Nanobody design against the zebrafish UPF0764 protein C16orf89 homolog

Target sequence (Danio rerio, possibly one domain of the protein): DVIDNILMSLSKGITYFDMQGSNINLDGVVGYIILQAQLREATRTWPHSDFLSLSQRAAAISMLKRLSKSLSTAASTLQETDPKYFKEFEPILDSSFWSLPGEWSSTDPSLVYTSVRAMECYDEHMSDKCMTFLLGTWKDNGTPCIVTKTCRDTMTQFGCPHYSLSHQLLYFMIGTMKGCSKMLKGDLRLSRVNITVGHYKRIFCSNMMKSNQDIFKNSLTGQMQDIFIENILLCGLVGFSDFYKLDWLQSILTWQDQEAGCFGKEEDISHIFEEFLDAPHKRVKRREKTLTDGCSSHMTGVAVSALGGFLNFYLSEQDITKRPII

Starting nanobody (VHH) sequence: DVQLVESGGGLVQPGGSLRLSCAASGFTFSRYAVGWFRQAPGKEREFIGAISGSGDDTYYAVSEKGRFTISRDNSKNTLYLQMNSLRPEDTAVYYCAASFGLPFYEDSSYDYWGQGTLVTVSS

In silico complex, binder last:
């Protein structure tokens, strides 16, 4: 049962968080915050068609209770260990910040870029700064929903790869969830086309879909697994259900460390590869933290929240309504 | 064998309406974003608007303040431009075009072009 496999994986991921949550950085904790929102919604809307469904819902409720307790401890630890970053991003450390999709949509291959840059378009410092302007955390008592020209130009440019692309989507997601949709509407300088927030989200996710299709076709290396999962997480949260593919789910499940419950665990030569990957080819740094057990904080976070998205998708799918009434 | 053929142009009075069609053949129409451009005498070609392959998203030049509507019918391989409240400055040759990808508001991003249809707005 697909639902059972997802729940088993999530239970292992929550057990990992119970044990290691104090060591997981903010980016990883956000993944568990999103999972909290997803489990809350799943348990609220769970279909009640048979005993298996009731058993599954009970397991999800139990997991939600465990996760909620561990998250309060992890948030306190982040405030102590990384107070500046915590203050800047505290609003997204609340599960009520994250809106879940009310309806499903599809990406559109006609919206892919004709060319994609070889290097990331900007670094994480730029994207963080732009997000703090939306959140109002760029200074003490800052005004939210500030969209500077630099940020508008950066976050609307086409052709960005990998993490700069996914962070463009995240910028618009955070802006929408914060209530900045009116301020996010803007006129482009030259060409003067009226492009809405919804248009940008579909354009970015159509390109994230193309990227994931290419990654899946050409072999999933450890380095590409993280962005592959992030694309599923973010575009699934926007409501693009064509990311919820069974073979993609099955691949993600195989990447989980069965003993630890985390993701992104690497071999003994990972230090050498990380040093090589930190060379001048990394323009937009992933917010990566490798824990002492070898697990990736970021990949674990995006994996559990992507799996939460799969859970909600399969629960909402029409096939559940075909079950006989008991 | 790719063809885009515009039709529906002609003479219309100010304040009138006109519907242009663009018939596509020789390619899988639904896989392309398609758009409308126009070129007035002595001026550069300008973007009017575009519609995604699925038809779910339409894009309009900011200068088009709700007078024009773009639609497509993928079962008929046809793109449409409904023009209302026409003005003499709308007089131009109107072109349809198909793009393999973004950006869709620049002519350099369009692979296939029609021959154009003349729209004249005068009393």
């Amino acid at each position: 049962d697909v639902i059972d496999n997802i729940l088993m994986s999530l239970s292992k991921g929550i057990t990992y968080f119970d044990m290691q949550g104090s060591n997981i950085n903010l980016d990883g904790v956000v993944g568990y915050i999103i999972l909290q929102a997803q489990l809350r919604e799943a348990t609220r809307t769970w279909p009640h068609s048979d005993f298996l469904s009731l058993s599954q819902r009970a397991a999800a409720i139990s997991m939600l209770k465990r996760l909620s307790k561990s998250l309060s401890t992890a948030a306190s630890t982040l405030q102590e260990t990384d107070p500046k970053y915590f203050k800047e991003f505290e609003p997204i450390l609340d599960s009520s910040f994250w809106s879940l999709p009310g309806e499903w949509s599809s990406t559109d291959p006609s919206l892919v870029y004709t060319s994609v840059r070889a290097m990331e378009c900007y670094d994480e410092h730029m994207s963080d700064k732009c997000m703090t302007f939306l959140l109002g955390t760029w200074k003490d008592n800052g005004t939210p929903c500030i969209v500077t020209k630099t940020c508008r130009d950066t976050m609307t440019q086409f052709g960005c790869p990998h993490y700069s692309l996914s962070h463009q989507l995240l910028y618009f997601m955070i802006g929408t969830m914060k209530g900045c949709s009116k301020m996010l509407k803007g006129d482009l300088r030259l060409s003067r086309v009226n492009i809405t927030v919804g248009h940008y989200k579909r354009i970015f996710c159509s390109n994230m879909m193309k990227s994931n299709q290419d990654i899946f076709k050409n072999s999933l290396t450890g380095q590409m697994q993280d962005i592959f999962i992030e694309n599923i997480l973010l575009c699934g949260l926007v409501g693009f259900s064509d990311f919820y593919k069974l073979d993609w789910l099955q691949s993600i499940l195989t990447w989980q460390d069965q003993e630890a419950g985390c993701f992104g665990k690497e071999e003994d030569i990972s230090h050498i590869f990380e040093e090589f990957l930190d060379a001048p080819h990394k323009r937009v740094k992933r917010r990566e933290k490798t824990l002492t057990d070898g697990c990736s904080s970021h990949m674990t976070g995006v994996a559990v929240s992507a799996l939460g998205g799969f859970l909600n998708f399969y629960l909402s799918e029409q096939d559940i309504t075909k079950r006989p009434i008991i | 064998d790719v063809q885009l053929v515009e039709s529906g142009g002609g003479l219309v009075q100010p304040g009138g309406s006109l519907r242009l069609s663009c018939a596509a053949s020789g390619f899988t129409f639904s896989r392309y974003a398609v758009g409308w451009f126009r070129q007035a005498p002595g001026k550069e070609r300008e973007f009017i608007g575009a519609i995604s392959g699925s038809g779910d998203d339409t894009y309009y030049a900011v200068s088009e303040k709700g007078r024009f509507t773009i639609s497509r019918d993928n079962s008929k391989n046809t793109l449409y431009l409904q023009m209302n409240s026409l003005r003499p400055e709308d007089t131009a040759v109107y072109y349809c075009a198909a793009s393999f990808g973004l950006p869709f508001y620049e002519d350099s991003s369009y692979d296939y072009w029609g021959q154009g249809t003349l729209v004249t707005v005068s009393s």

The site combines target residues Asp108 to Thr114 with Phe158 and a stretch of loop and helix from Leu188 to Ile203. In the starting binder, CDR2 hydrogen-bonds to target Asp108, Ser110 and His199, while CDR3 places Leu102 among target Leu111, Tyr113, Phe158 and Ile203. The binder's framework lies along target Arg192 to Asn194. Numbering is sequential along each chain and follows no antibody scheme. All structures and binding outcomes here are computed, not measured.

Each design edits the parent sequence, the best one so far. Design 1, D57S+L102W, is predicted to bind far more weakly than the start and is dropped. In CDR2, Asp57 forms a salt bridge with target Arg202, whereas Ser57 finds no lasting partner. The binder shifts, and Trp102 only grazes target Phe158, losing leucine's hydrophobic contacts and its backbone hydrogen bonds to target Val112 and Thr114.

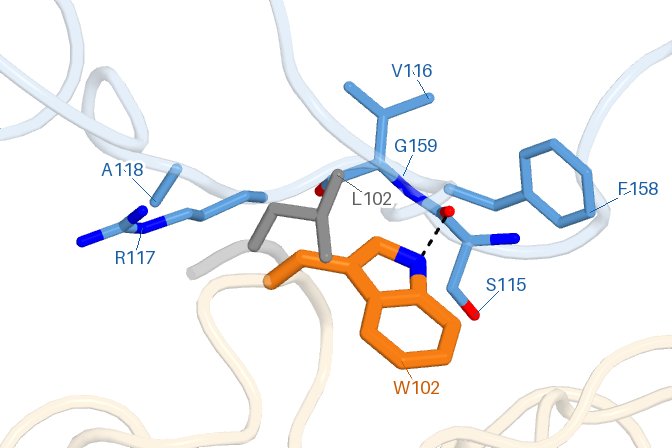
L102W near target Phe158 and Ser115 to Ala118, with the old binder overlaid on the new pose, the old side chain gray, the new one orange and target residues blue. Dashes in these pictures mark polar contacts in a single prediction; the text goes by what most predictions agree on, which may be fewer bonds.

Design 2, Y59F+V62I, leaves predicted affinity about the same, so the parent sequence stays. Without its hydroxyl, CDR2 residue 59 still meets target Leu111 and His199 and adds Ile203. Framework Ile62 repeats valine's contacts with target Arg192 to Asn194. Like charges also draw close, binder Asp57 to target Asp108 and binder Lys65 to target Arg189, possibly offsetting the extra packing.

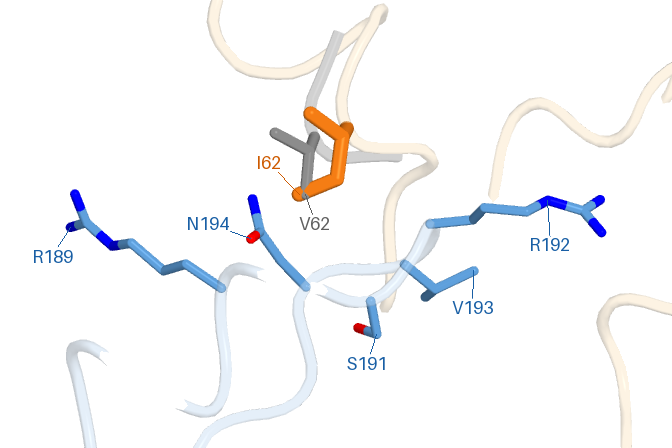
V62I beside target Arg192, Val193 and Asn194.

Design 3, D57S+V62I+L102W, is predicted to bind worse and is set aside. Here Trp102 keeps leucine's contacts and reaches target Ile195, while binder Phe104 settles against target Ser110 and Leu111. However, Ser57 offers target Arg202 a hydrogen bond in place of the salt bridge, and binder Ser52 loses touch with target Leu111. These losses may outweigh the gains.

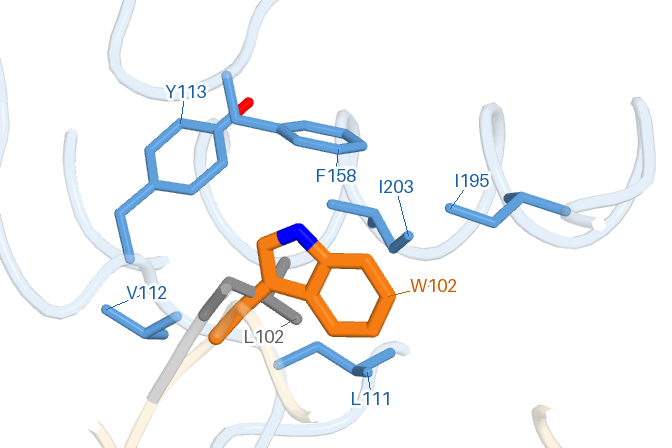
L102W among target Leu111, Tyr113, Phe158, Ile195 and Ile203.

Design 4, D57T+Y59F+V62I+L102W, is predicted to bind more tightly and becomes the parent sequence. Binder Trp102 and Phe104 make the same gains as in design 3. Thr57 hydrogen-bonds to target Arg202 while resting against it and His199, and Phe59 reaches target Ile203. Only positions 57 and 59 differ from design 3, suggesting that fuller packing on this target helix matters, though their effects cannot be separated.

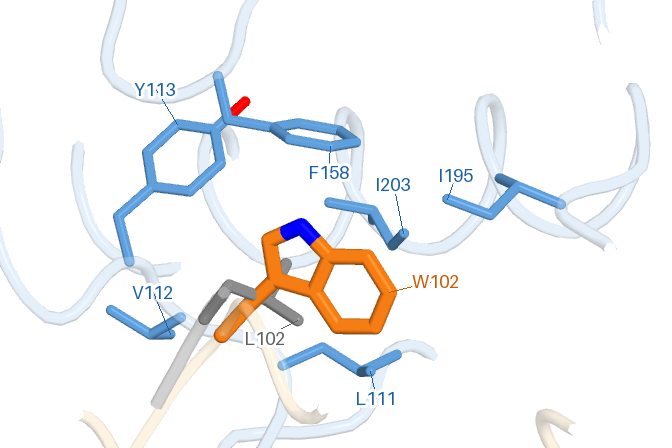
L102W with target Leu111, Val112, Tyr113, Phe158, Ile195 and Ile203.

With design 5, A33V+T57S+F100Y, predicted affinity is lower, and nothing is kept. Val33 in CDR1 presses against target Ser110, which alanine only skims. Ser57 retains just the hydrogen bond to target Arg202, and CDR3 residue 100 remains peripheral. Binder Phe59 parts from target Ile203, and binder Phe104 from target Ser110 and Leu111, so lost packing is a plausible cause.

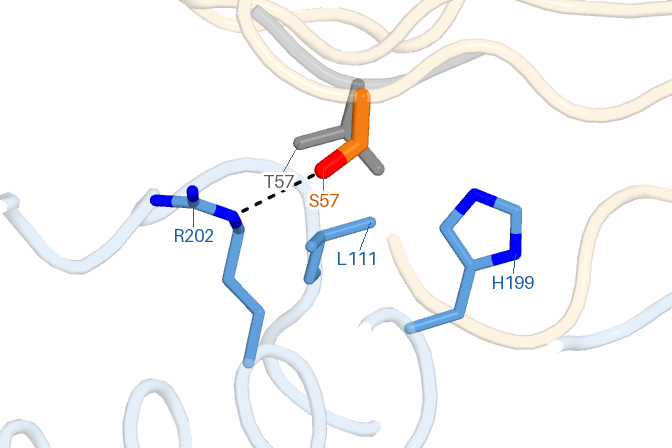
T57S near target Leu111, His199 and Arg202.

Design 6, T57S+F100T, is predicted to bind slightly better, and both edits carry forward. Ser57 again gives up threonine's packing but keeps its bond to target Arg202, this time with binder Phe59 and Phe104 retaining their contacts. Residue 100 trades a faint contact with target Val112 for one with Thr114. The contacts do not explain the small gain.

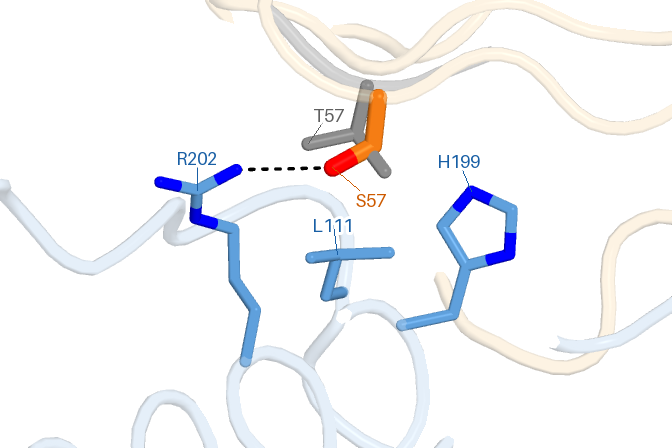
T57S alongside target His199, Arg202 and Leu111.

In design 7, T100Y+Y105F is predicted to be slightly harmful and is not retained. Tyr100 brushes target Pro109 and Ser110 instead of Thr114. In CDR3, Phe105 keeps tyrosine's contact with target Val193 and exchanges Ser191 for the nonpolar Ile195. Binder Phe104 comes away from target Ser110, which may account for the small cost.

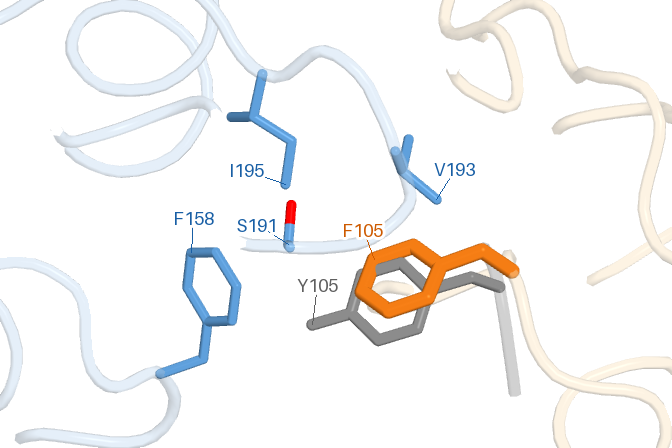
Y105F near target Phe158, Ser191, Val193 and Ile195.

Design 8, A33S+T100Y, is predicted to bind more weakly, leaving the parent sequence unchanged. Ser33 donates or accepts a hydrogen bond with target Ser110, which alanine's side chain cannot do, and binder Phe59 gains contact with target Val193. Yet Tyr100 again sits by target Pro109 and Ser110 as binder Phe104 loses that serine, hinting that the large ring disturbs nearby packing.

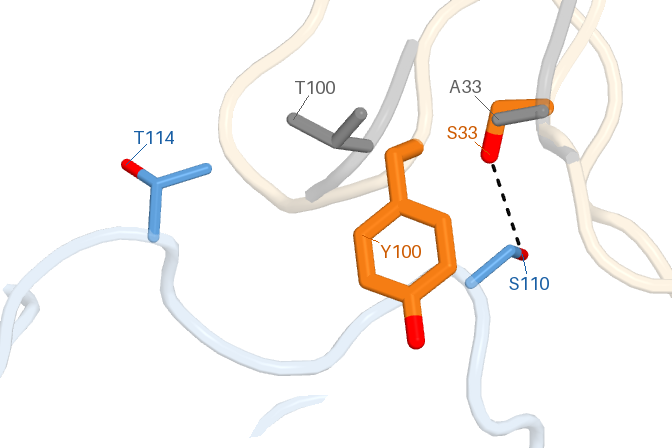
A33S+T100Y with target Ser110 and Thr114.

For design 9, R31S+I62V+D107E, predicted affinity is essentially unchanged, and the parent sequence stands. CDR1 residue 31 only skims target Ser110 in either form, and CDR3 residue 107 has no steady partner. Val62 preserves the backbone bond to target Arg192, consistent with design 2. Binder Tyr105 and Glu106 also engage that arginine, the latter through a salt bridge, without a net predicted benefit.

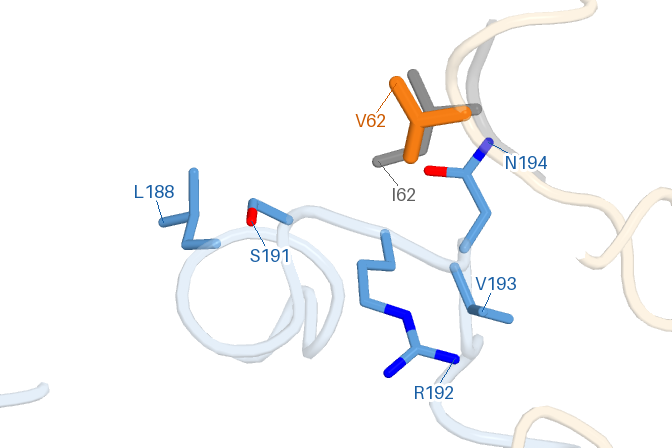
I62V beside target Leu188 and Ser191 to Asn194.

Design 10, S54R+G101Y, is predicted to bind worse and is discarded. In CDR2, Arg54 gains hydrogen bonds to target Ser106 and Thr107 but sacrifices serine's side-chain bond to Asp108. In CDR3, Tyr101 leans on target Thr114, which glycine hardly meets, and neighboring Trp102 loses its backbone pairing with that threonine. Glycine's flexibility may be what permits this pairing, although either edit could be responsible.

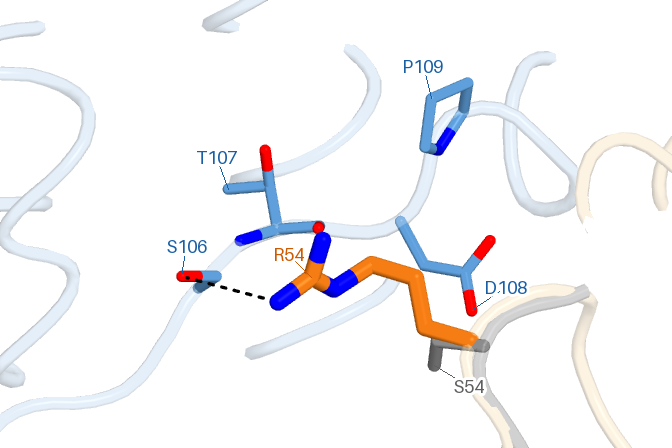
S54R beside target Ser106, Thr107, Asp108 and Pro109.

Design 11, S57T+T100Y, has lower predicted affinity and is not adopted. Thr57 adds packing to the hydrogen bond with target Arg202, while Tyr100 lightly meets target Pro109, Ser110 and Val112 in place of Thr114. These contacts offer no clear explanation. Tyr100 is the likelier liability, since every design containing it falls behind, but it is never tested alone.

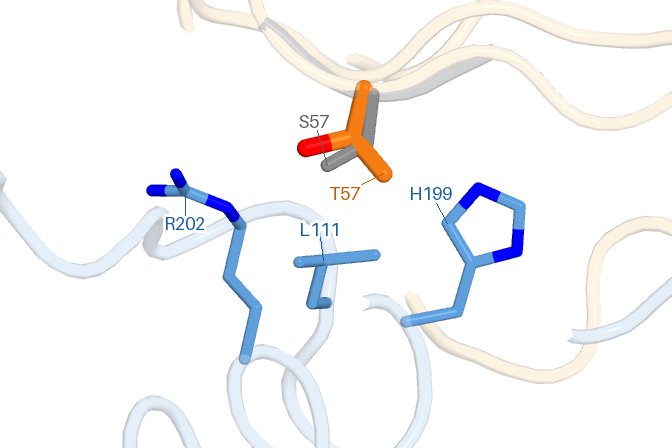
S57T near target Leu111, His199 and Arg202.

In design 12, S63E+A98K is predicted to be slightly helpful, giving a new parent sequence. Framework Ser63 has no stable target contact, whereas the longer, negatively charged Glu63 forms a salt bridge with target Arg192. Residue 98, at the base of CDR3, stays off the interface. The bridge is the more obvious explanation, but an indirect effect of Lys98 remains possible.

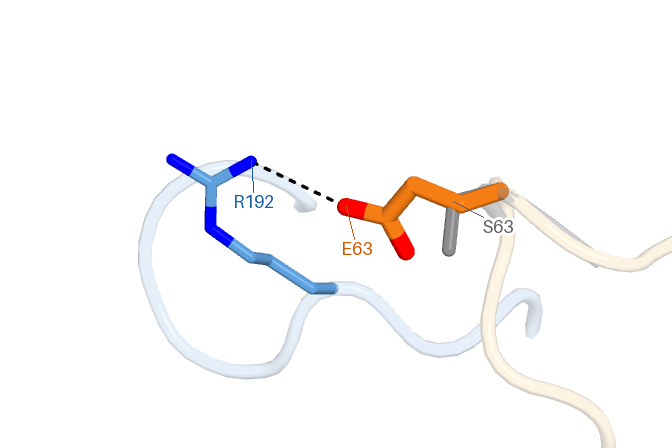
S63E with target Arg192.

Design 13, F59H+F104S, is predicted to bind far worse and is rejected. In the parent sequence, both phenylalanines cover target Leu111, with Phe59 also against target His199 and Ile203, and Phe104 against target Ser110. Smaller, more polar side chains probably undo this hydrophobic cover. The edited binder cannot be placed reliably, so its contacts are unknown.

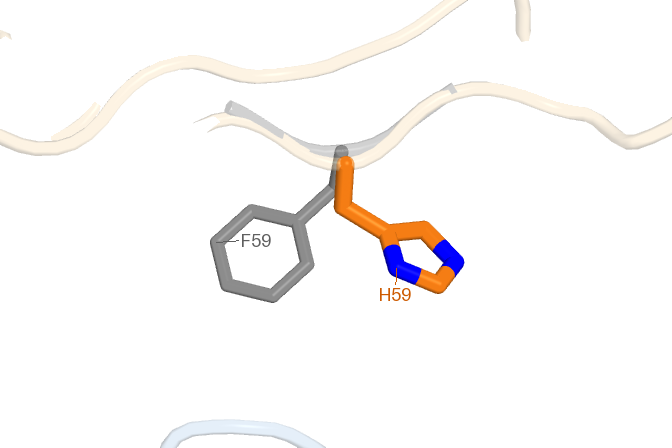
F59H with the old binder overlaid on the new pose and no target residue near enough to draw.

With design 14, A33Y+W102F+Y105I, predicted affinity is much lower, and the parent sequence is kept. Tyr33 brings a large ring against target Ser110, Phe102 lacks tryptophan's reach to target Ile195, and Ile105 adds target Leu188 and Leu190 to its Val193 contact. Although binder Phe47 and Pro103 gain contacts, Glu63 loses its salt bridge and Phe104 leaves target Ser110 and Leu111. As in design 5, bulk at position 33 may displace Phe104.

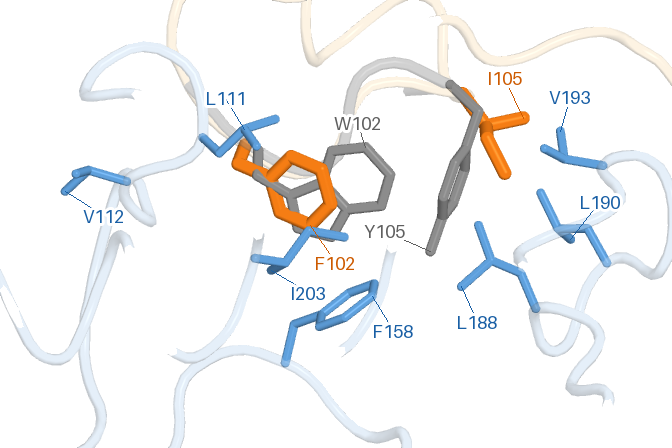
W102F+Y105I among target Leu111, Phe158, Leu188, Leu190, Val193 and Ile203.

The best overall is design 12, which carries D57S+Y59F+V62I+S63E+A98K+F100T+L102W. It has a confidently modelled interface and is predicted to bind far better than the start.

Final sequence: DVQLVESGGGLVQPGGSLRLSCAASGFTFSRYAVGWFRQAPGKEREFIGAISGSGDSTFYAIEEKGRFTISRDNSKNTLYLQMNSLRPEDTAVYYCAKSTGWPFYEDSSYDYWGQGTLVTVSS

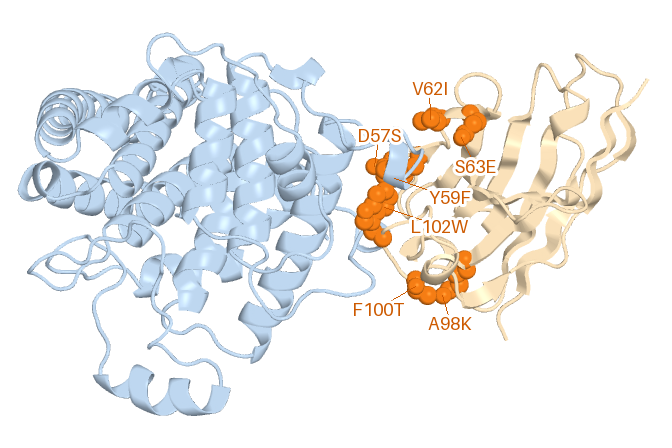
The final complex, with the target pale blue, the binder pale orange and side chains that differ from the start as orange spheres.

Against this target, the predictions favor aromatic cover over Leu111 and the nearby Tyr113, Phe158, Ile195 and Ile203. Binder Phe59, Trp102 and Phe104 supply it, with residue 102 also pairing its backbone with target Val112 and Thr114. Context matters, as tryptophan appears in improved designs only alongside Phe59 and Ile62. Around this core, the favored binder has serines at 52 and 54 for target Asp108, serine or threonine at 57 for target Arg202, and glutamate at 63 for target Arg192. Binder Phe47, Tyr105 and isoleucine or valine at 62 cover target Val193.

Because the edits come in groups, what to avoid is less certain. The predictions disfavor polar replacements at binder positions 59 and 104 together, enlarging Ala33, tyrosine at 100, and bulky replacements for Ser54 and Gly101 together. Added contacts at the rim appear to be a poor trade when they loosen CDR3's existing packing or backbone bonds.